The target is a Cro/C1-type HTH DNA-binding domain-containing protein from Phyllobacterium sp. YR620.

Target sequence: MPVKLKETKDRRVSTLYLQSWLKHRGMTSAELASRIEASTSVISKLLNGKQRYNQDLLERIAFVLDCDIPALFRDPDKPSANELIDRMSPDDRDRSMKILQTMVPKKTG

Starting antibody Fv, numbered sequentially along each chain: VH: EVKLQESGGGLVQPGGSLKLSCATSGFTFSRYRMYWVRQTPEKRLEWVAYIFQSGDTTYYPDTVKGRFTISRDNAKNTLYLQMSRLKSEDTAMYYCAREEEFGALGYWGQGTTVTVSS VL: DIVLTQSPSSLSASLGDTITITCHASQNIGNYLSWYQQKPGNIPKLLIYKASTLHTGVPSRFSGSGSGTGFTLTISSLQPEDIATYYCQQSYTIRVTFGGGTKLEIK

The two are predicted to dock like this:
């Protein structure tokens, strides 16, 4: 029995936090569509997970949301450790890194 | 200290080509989106090219699309503008500029002059 | 393209005066407007972004206001160093555009 490699299943797509980002910025989907010069249909499909995105589309969205592309795939209300560390002073950054290192299990080698 | 320095301008005949460079230092160049902006002899400012961090995505106004190519070498911290089929209307001071939050242009180079005349 | 129309194109004022410069956008651009100062012989310098936020190091006598299609730059207590041309710029889209400039001279 042949195995179908292109069977019609919802492929797991990386979670795009677009709706959360719109809320975080206080921006409507209509405003996003206008600013990236796309139809509201494109934005609606992105919000529902029915539109594949490419690098160009993601870059325009990142420009409008004032963030970088990796940030689009994280919850804007839960900043990453790297993002928090990048906002710290050099002294606070060093202190925070030392604290984090104490929490990571060491590998014996 | 953030520094941007353009070079490569000069006098060229219509139909000619030039390649501008913008050497950068004092910041992590690969983390920033960049513009080329020109100022005409009438002192009008206009955007002519835009490039994302990786260099793979670029944007141009219709006035230069197909004639100008923006590129970047993140290993050399350098931005480029290849200009071809130059017209007299392209005569201007050319600035590179770093995009800040909300699309403001917070850092500009000193500019390099391009003159296109017979 | 989004057209920005600045008014006036030139302006002469006395030291200590308060002046205003306007920028009108051809469509709603929210608050995605910046103001620049270009002194004679110098490069443009960012003054204000997001319509009303002063850039670091800019004197508080500069202020910006407006949203949508109408924007104003106000300079109070004019100083000799304020002789410059002022430009507005929108970043509502990647396709940024600039106003035509307002040349300020001090009488």
């Amino acid at each position: 029995m042949p195995v179908k490699l292109k069977e019609t299943k919802d492929r797991r797509v990386s979670t795009l936090y677009l709706q959360s980002w719109l809320k975080h910025r206080g921006m409507t989907s209509a405003e996003l569509a206008s600013r990236i010069e796309a139809s509201t249909s494109v934005i609606s499909k992105l919000l529902n997970g029915k539109q594949r995105y490419n690098q160009d589309l993601l870059e325009r969205i990142a420009f409008v949301l004032d963030c970088d592309i990796p940030a689009l795939f994280r919850d804007p209300d839960k900043p990453s450790a790297n993002e928090l560390i990048d906002r710290m002073s050099p002294d606070d950054r060093d202190r925070s890194m030392k604290i984090l290192q104490t929490m990571v299990p060491k590998k014996t080698g | 200290e953030v520094k941007l320095q353009e070079s490569g301008g000069g006098l060229v005949q219509p139909g000619g080509s030039l390649k501008l460079s913008c050497a950068t230092s004092g910041f992590t160049f690969s983390r920033y989106r960049m513009y080329w902006v020109r100022q005409t002899p009438e002192k009008r400012l206009e955007w002519v090219a835009y490039i994302f961090q990786s260099g793979d995505t670029t944007y141009y106004p219709d006035t230069v699309k197909g004639r100008f190519t923006i590129s970047r070498d993140n290993a050399k911290n350098t931005l480029y503008l290849q200009m071809s089929r130059l017209k007299s209307e392209d005569t201007a001071m050319y600035y590179c500029a770093r995009e800040e939050e909300f699309g403001a242009l917070g850092y500009w180079g000193q500019g390099t002059t391009v003159t296109v005349s017979s | 393209d989004i057209v920005l129309t600045q008014s006036p194109s030139s302006l002469s004022a006395s030291l200590g005066d308060t002046i205003t410069i306007t920028c009108h956008a051809s469509q709603n651009i929210g608050n995605y407007l910046s103001w620049y100062q270009q002194k004679p012989g110098n490069i443009p310098k960012l003054l204000i972004y997001k319509a009303s936020t002063l850039h670091t190091g800019v004197p508080s006598r500069f202020s910006g206001s407006g949203s949508g299609t109408g924007f104003t730059l106000t300079i109070s207590s004019l100083q000799p160093e304020d002789i410059a041309t002022y430009y507005c710029q929108q970043s509502y889209t990647i396709r940024v555009t600039f106003g035509g400039g307002t040349k300020l001279e001090i009488k």

Every structure and every change in binding here is computed, not measured.

The first mutant combines heavy-chain T57K with light-chain R95N. Thr57 hydrogen-bonds to the target's Glu59, and Arg95 forms a salt bridge with its Glu37. The predicted consequence is that binding worsens. The mutant cannot be placed reliably on the target, so its contacts are unknown, though asparagine cannot form a salt bridge. The starting antibody remains the working design.

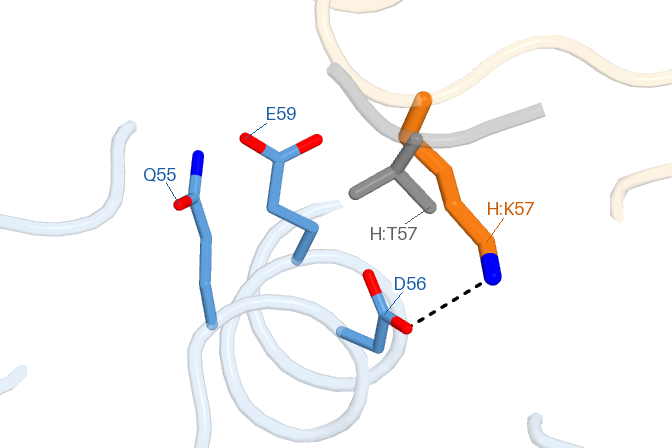
Heavy-chain T57K near the target's Gln55, Asp56 and Glu59, with the old side chain gray, the new one orange and target residues blue. Throughout, dashed lines are the polar contacts of just the one model drawn; the text follows the consensus of the predictions, so the two can differ.

Next come heavy-chain F52Y and Y59G. Phe52 rests against the target's Glu59, while Tyr59 hydrogen-bonds to its Asp56 and leans on its Arg60. The computed verdict: destabilizing for binding. Again no dependable pose emerges. Glycine offers neither a ring nor a hydroxyl, a plausible cost, but F52Y may contribute too.

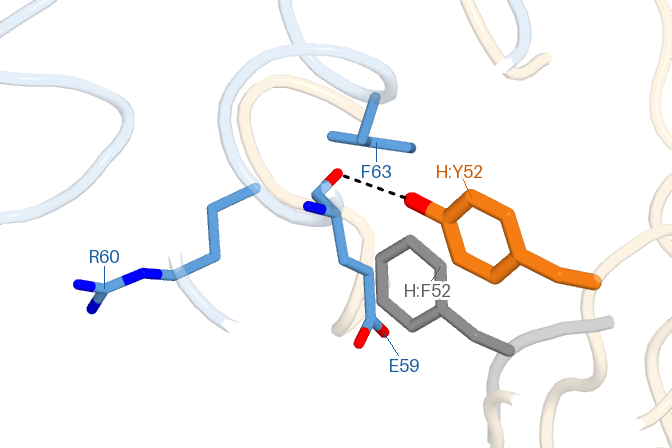
Heavy-chain F52Y beside the target's Glu59, Arg60 and Phe63.

Heavy-chain D56S changes a residue that grazes the target's Gln55, and heavy-chain E100K one with no lasting target contact. With this pair, the binder is predicted to grip better. Ser56 hydrogen-bonds to Gln55, while Lys100 still makes no stable contact. Elsewhere, heavy-chain Arg31 reaches the target's Asp86, and heavy-chain Arg33 bonds to the backbone of its Cys67. Both mutations remove negative charge, which probably suits a surface rich in aspartate and glutamate. Both enter the working design.

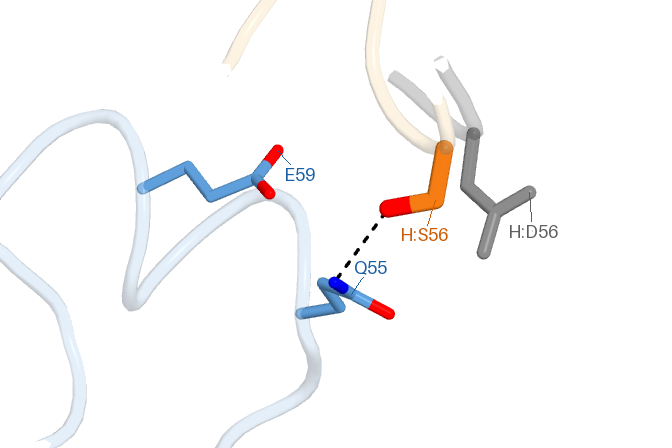
Heavy-chain D56S with the target's Gln55 and Glu59.

Light-chain Y92R and T93D alter neighbors in CDR-L3. Tyr92 lies against the target's Ser34 and Arg35, bonding to the first and, through its backbone, to the second. Thr93 touches the target's Arg35 and Glu37. Owing to these mutations, the modelled complex weakens sharply. There is no trustworthy pose to inspect, but like charges could be responsible, with the new arginine near Arg35 and the new aspartate near Glu37.

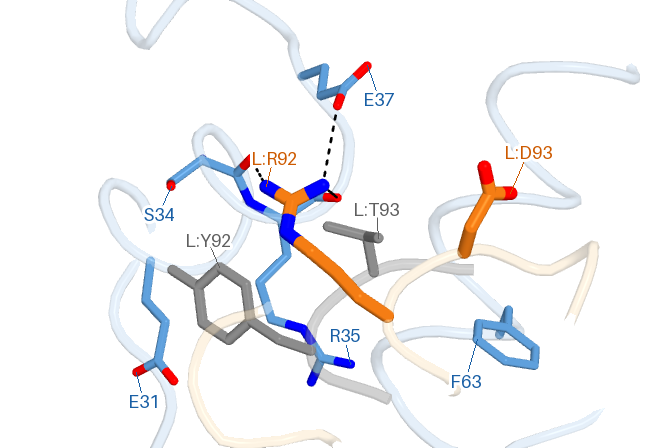
Light-chain Y92R and T93D among the target's Glu31, Ser34, Arg35, Glu37 and Phe63.

The same light-chain residues, which cover the target's Ser34, Arg35 and Glu37, now take Y92W and T93Y. In the prediction, binding holds about level. Trp92 loses the Ser34 hydrogen bond but meets the target's Glu31 and keeps the backbone bond to Arg35, while Tyr93 touches what threonine did. Uncharged rings seem to be tolerated here. The working design stays as it is.

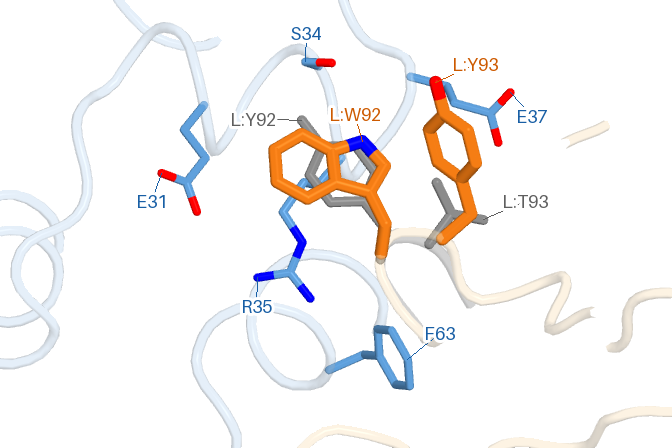
Light-chain Y92W and T93Y near the target's Glu31, Ser34, Arg35, Glu37 and Phe63.

Heavy-chain R33N comes with heavy-chain G103D. Arg33 hydrogen-bonds to the target's backbone at Ala62 and Cys67 and lies on its Phe63, which Gly103 only brushes. The verdict from the calculation: destabilizing. Asp103 meets Phe63, but Asn33 has no lasting contact, and heavy-chain Phe102 loses its backbone bond to the target's Asp66. Asparagine is probably too short to replace arginine, and added negative charge may hurt as well.

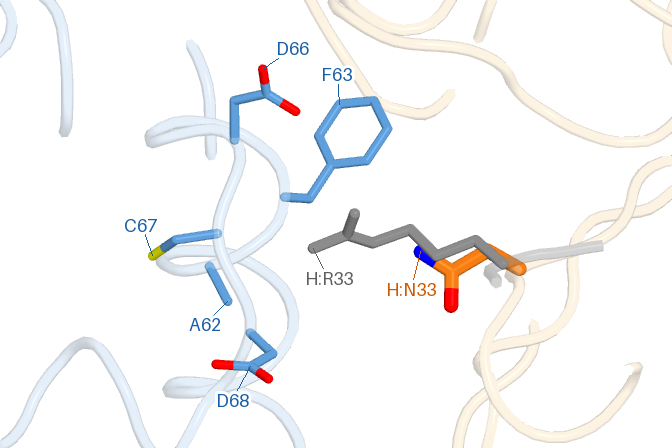
Heavy-chain R33N with the target's Ala62, Phe63, Asp66, Cys67 and Asp68.

The next mutant carries heavy-chain R31L and Y50W. Arg31 makes a salt bridge with the target's Asp86, and Tyr50 skims its Phe63. With these changes, the expected grip is worse. Trp50 settles against Phe63, but Leu31 falls out of contact and light-chain Ser91 loses its backbone bond to the target's Arg35. The added aromatic contact apparently does not repay those losses.

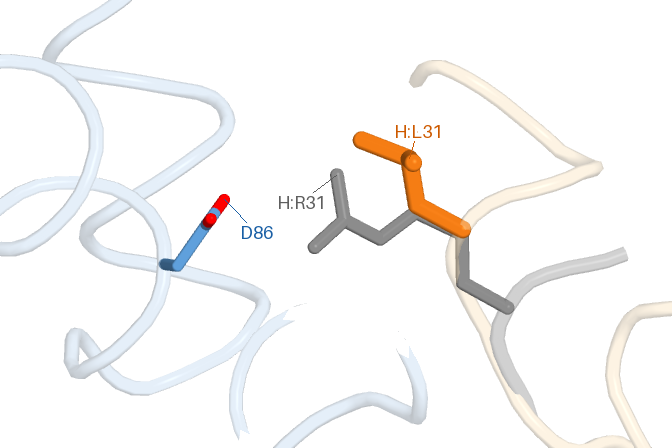
Heavy-chain R31L and the target's Asp86.

Heavy-chain F102L is paired with light-chain Y92W. Phe102 touches the target's Arg25 and Asp66, with a backbone bond to the latter, and Tyr92 holds the target's Ser34 and Arg35. Owing to this pair, the predicted complex strengthens. The pose shifts, leaving Leu102 without a stable contact and breaking heavy-chain Arg31's salt bridge. Trp92 keeps the tyrosine's hydrogen bonds and also covers the target's Glu31. Its broader ring may help, but it brought no gain alongside T93Y, so the credit cannot be assigned. Both mutations are carried forward.

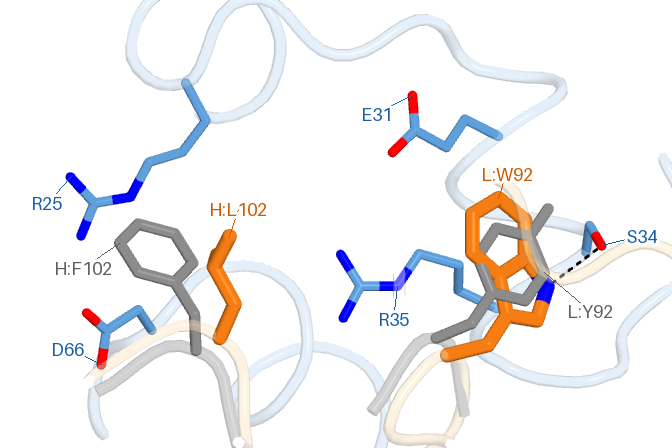
Light-chain Y92W and heavy-chain F102L with the target's Arg25, Glu31, Ser34, Arg35 and Asp66.

Now consider heavy-chain Y35F and F52N. Tyr35 is at the edge of the target's Phe63, and Phe52, in the shifted pose, rests on its Cys67 and Asp68. Here the computed consequence is that binding improves. Phe35 remains marginal, while Asn52 hydrogen-bonds to the target's Glu59. The pose moves again, restoring heavy-chain Arg31's salt bridge and heavy-chain Arg33's bonds to the target's Ala62 and Cys67 backbone. A small amide plausibly suits this acidic patch better than a phenyl ring, though Y35F may share the credit. The working design takes both.

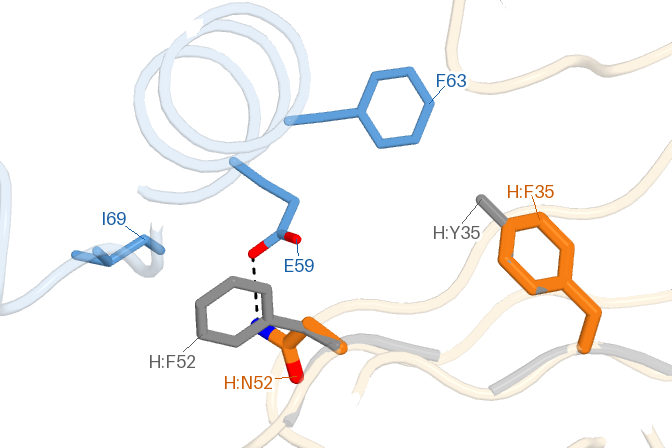
Heavy-chain F52N and Y35F near the target's Glu59, Phe63 and Ile69, with the old binder laid onto the new pose.

Light-chain S91N and W92Y change two residues whose backbones bond to the target's Arg35, with Trp92 also covering its Glu31. The predicted verdict: destabilizing for binding. Both backbone bonds survive, and Tyr92 trades Glu31 for the target's Ser34. Heavy-chain Leu102 loses a backbone bond to the target's Asp66 that had formed in the working design. The result fits a preference for tryptophan at 92, but the larger residue at 91 could equally be responsible.

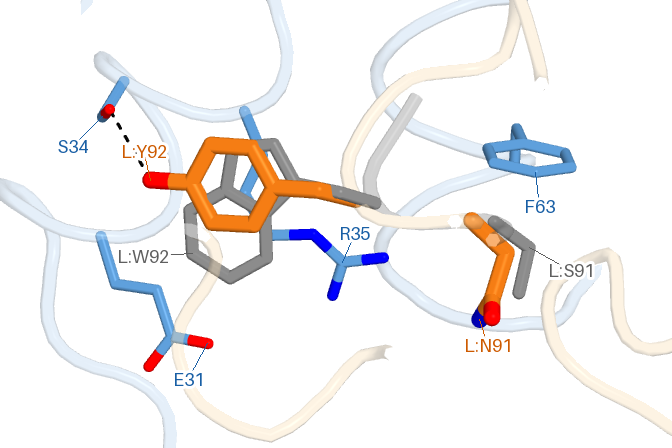
Light-chain W92Y and S91N beside the target's Glu31, Ser34, Arg35 and Phe63.

Heavy-chain E101N replaces a glutamate close to the target's like-charged Asp66, and light-chain T93Q a threonine in faint contact with its Arg35 and Phe63. With both, the modelled grip is about the same. Asn101 just reaches Asp66, Gln93 rests on the target's Glu37, and salt bridges appear elsewhere. The contacts do not explain why easing the repulsion brings no gain. Neither mutation is kept.

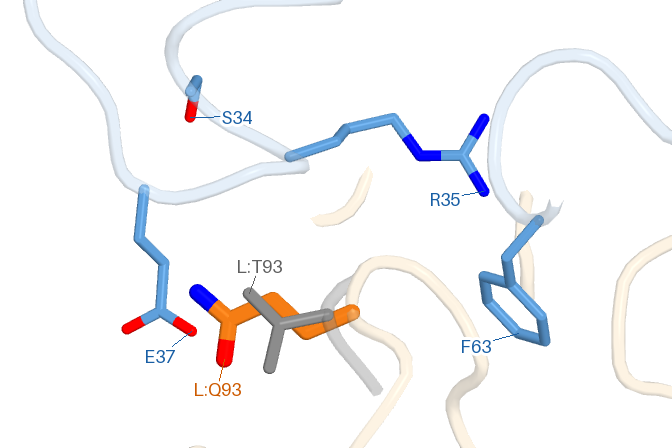
Light-chain T93Q with the target's Ser34, Arg35, Glu37 and Phe63.

Heavy-chain R33M and E101R come next. Arg33 engages the target's Ala62, Phe63 and Cys67, while Glu101 sits near its Asp66. Owing to these mutations, the computed complex weakens greatly. Arg101 does form a salt bridge with Asp66, but Met33 has no steady partner, and heavy-chain Tyr50 and Asn52 lose their hydrogen bonds to the target's Glu59. Methionine has length but no side-chain hydrogen-bond donor, which suggests that Arg33's polar tip matters.

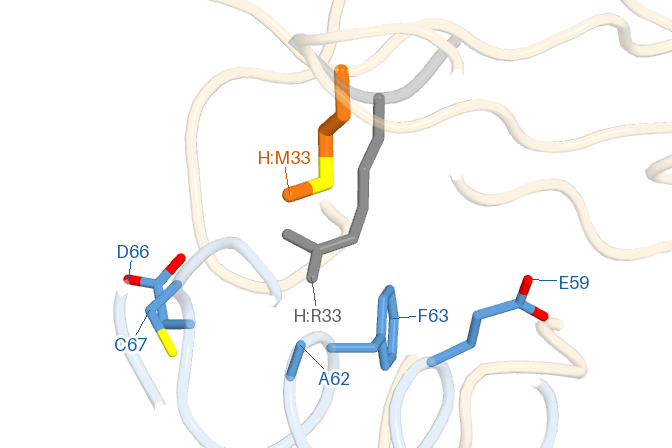
Heavy-chain R33M near the target's Glu59, Ala62, Phe63, Asp66 and Cys67.

Heavy-chain F35D joins light-chain I94F. Phe35 grazes the target's Phe63, and Ile94 nestles against its Glu59, Arg60 and Phe63. The expected consequence is that binding worsens. Asp35 makes no lasting contact, and Phe94 retains only Phe63. As the pose shifts, heavy-chain Arg33 swaps its usual backbone partners for other contacts. The ring may fit less well than branched isoleucine, or the new charge may be unwelcome.

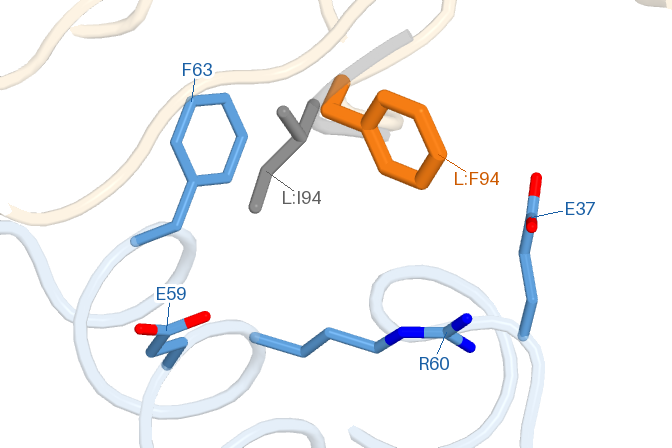
Light-chain I94F with the target's Glu37, Glu59, Arg60 and Phe63.

Another mutant pairs heavy-chain R33Y with light-chain W92I. Arg33 bonds to the target's Ala62 and Cys67 backbone, and Trp92 covers its Glu31 and Arg35. The modelled verdict: strongly destabilizing. No reliable placement is found. Two well-connected side chains go at once, so either loss, or both, could account for the drop.

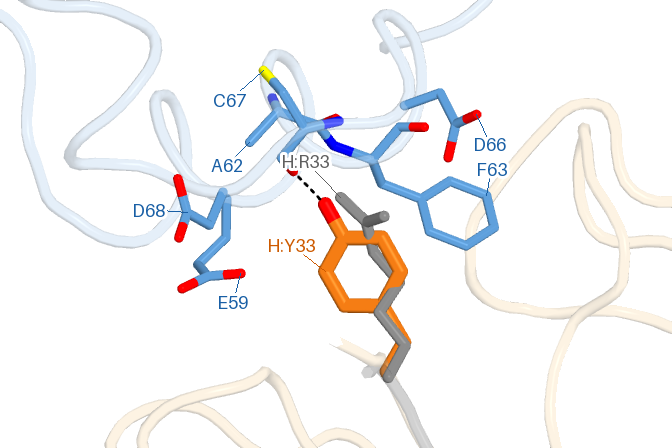
Heavy-chain R33Y beside the target's Glu59, Ala62, Phe63, Asp66, Cys67 and Asp68.

Heavy-chain N52R and T57Y replace residues that both touch the target's Glu59, with Asn52 hydrogen-bonding to it and Thr57 to the target's Gln55. With this pair, the predicted grip is far worse. Arg52 forms salt bridges with the target's Glu59 and Asp68, and Tyr57 bonds to its Asp56. However, heavy-chain Tyr50 loses Glu59, and heavy-chain Arg33 loses the target's Cys67. The bulkier side chains may displace their neighbors, though the contacts hardly explain so large a drop.

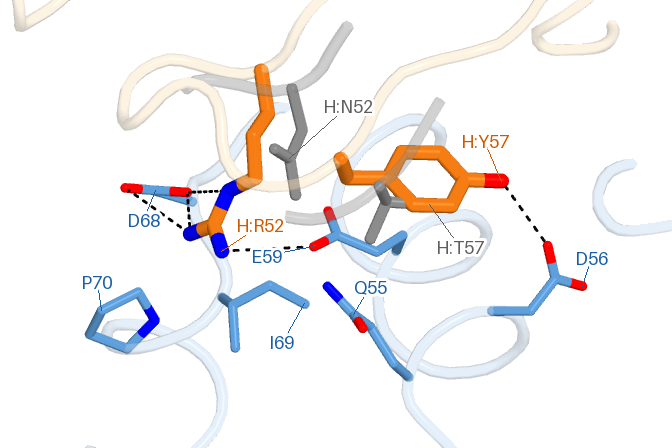
Heavy-chain N52R and T57Y among the target's Gln55, Asp56, Glu59, Asp68, Ile69 and Pro70.

Heavy-chain R31K and Y50K each introduce a lysine. Arg31 pairs with the target's Asp86, and Tyr50 hydrogen-bonds to its Glu59. Owing to these mutations, the complex is expected to weaken. Lys31 scarcely reaches Asp86, and Lys50 lies on the target's Phe63 instead of Glu59. The pose shifts, and heavy-chain Asn52 also loses its Glu59 bond. Positive charge alone seems insufficient without the right reach and geometry.

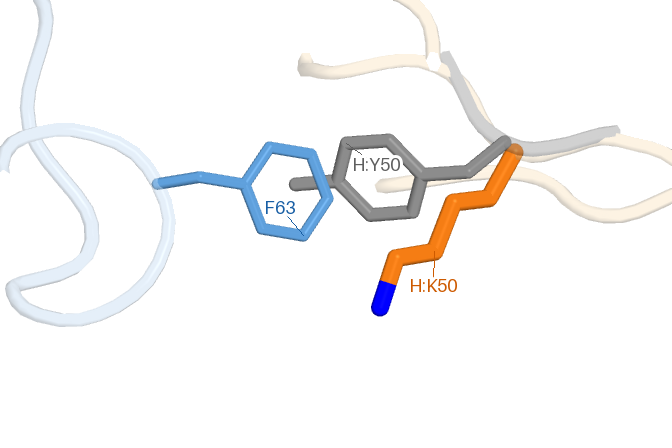
Heavy-chain Y50K and the target's Phe63, with the old binder laid onto the new pose.

The best design overall carries heavy-chain Y35F, F52N, D56S, E100K and F102L, plus light-chain Y92W. It is predicted to bind far better than the starting antibody, with a confidently modelled interface.

Its sequence: VH: EVKLQESGGGLVQPGGSLKLSCATSGFTFSRYRMFWVRQTPEKRLEWVAYINQSGSTTYYPDTVKGRFTISRDNAKNTLYLQMSRLKSEDTAMYYCAREKELGALGYWGQGTTVTVSS VL: DIVLTQSPSSLSASLGDTITITCHASQNIGNYLSWYQQKPGNIPKLLIYKASTLHTGVPSRFSGSGSGTGFTLTISSLQPEDIATYYCQQSWTIRVTFGGGTKLEIK

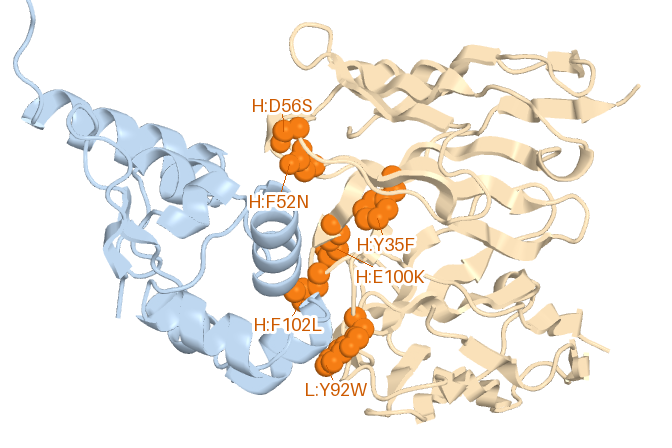
The whole final complex, with the target pale blue, the binder pale orange and the side chains that differ from the start as orange spheres.

Because the mutations came in pairs, preferences at single positions are inferences. The predictions favor arginine at heavy-chain 33, bonding to the target's Ala62 and Cys67 backbone and resting on its Phe63. Every mutant that replaces it fares worse. They also favor arginine at heavy-chain 31, opposite the target's Asp86. Along the target's Gln55, Asp56 and Glu59, they favor neutral hydrogen-bonding side chains: heavy-chain Tyr50, Asn52, Thr57 and Tyr59. On the light chain, they favor an aromatic residue at 92, possibly tryptophan most, joining Tyr32 and the Ser91 backbone around the target's Arg35. They also favor isoleucine at light-chain 94, against the target's Glu59, Arg60 and Phe63.

The predictions argue against adding acidic residues at heavy-chain 35 or 103, charging light-chain 92 and 93, or putting bulky side chains at both heavy-chain 52 and 57. Even on this acidic surface, they do not favor a new salt bridge that comes at the cost of the hydrogen bonds around heavy-chain Arg33 and the target's Glu59.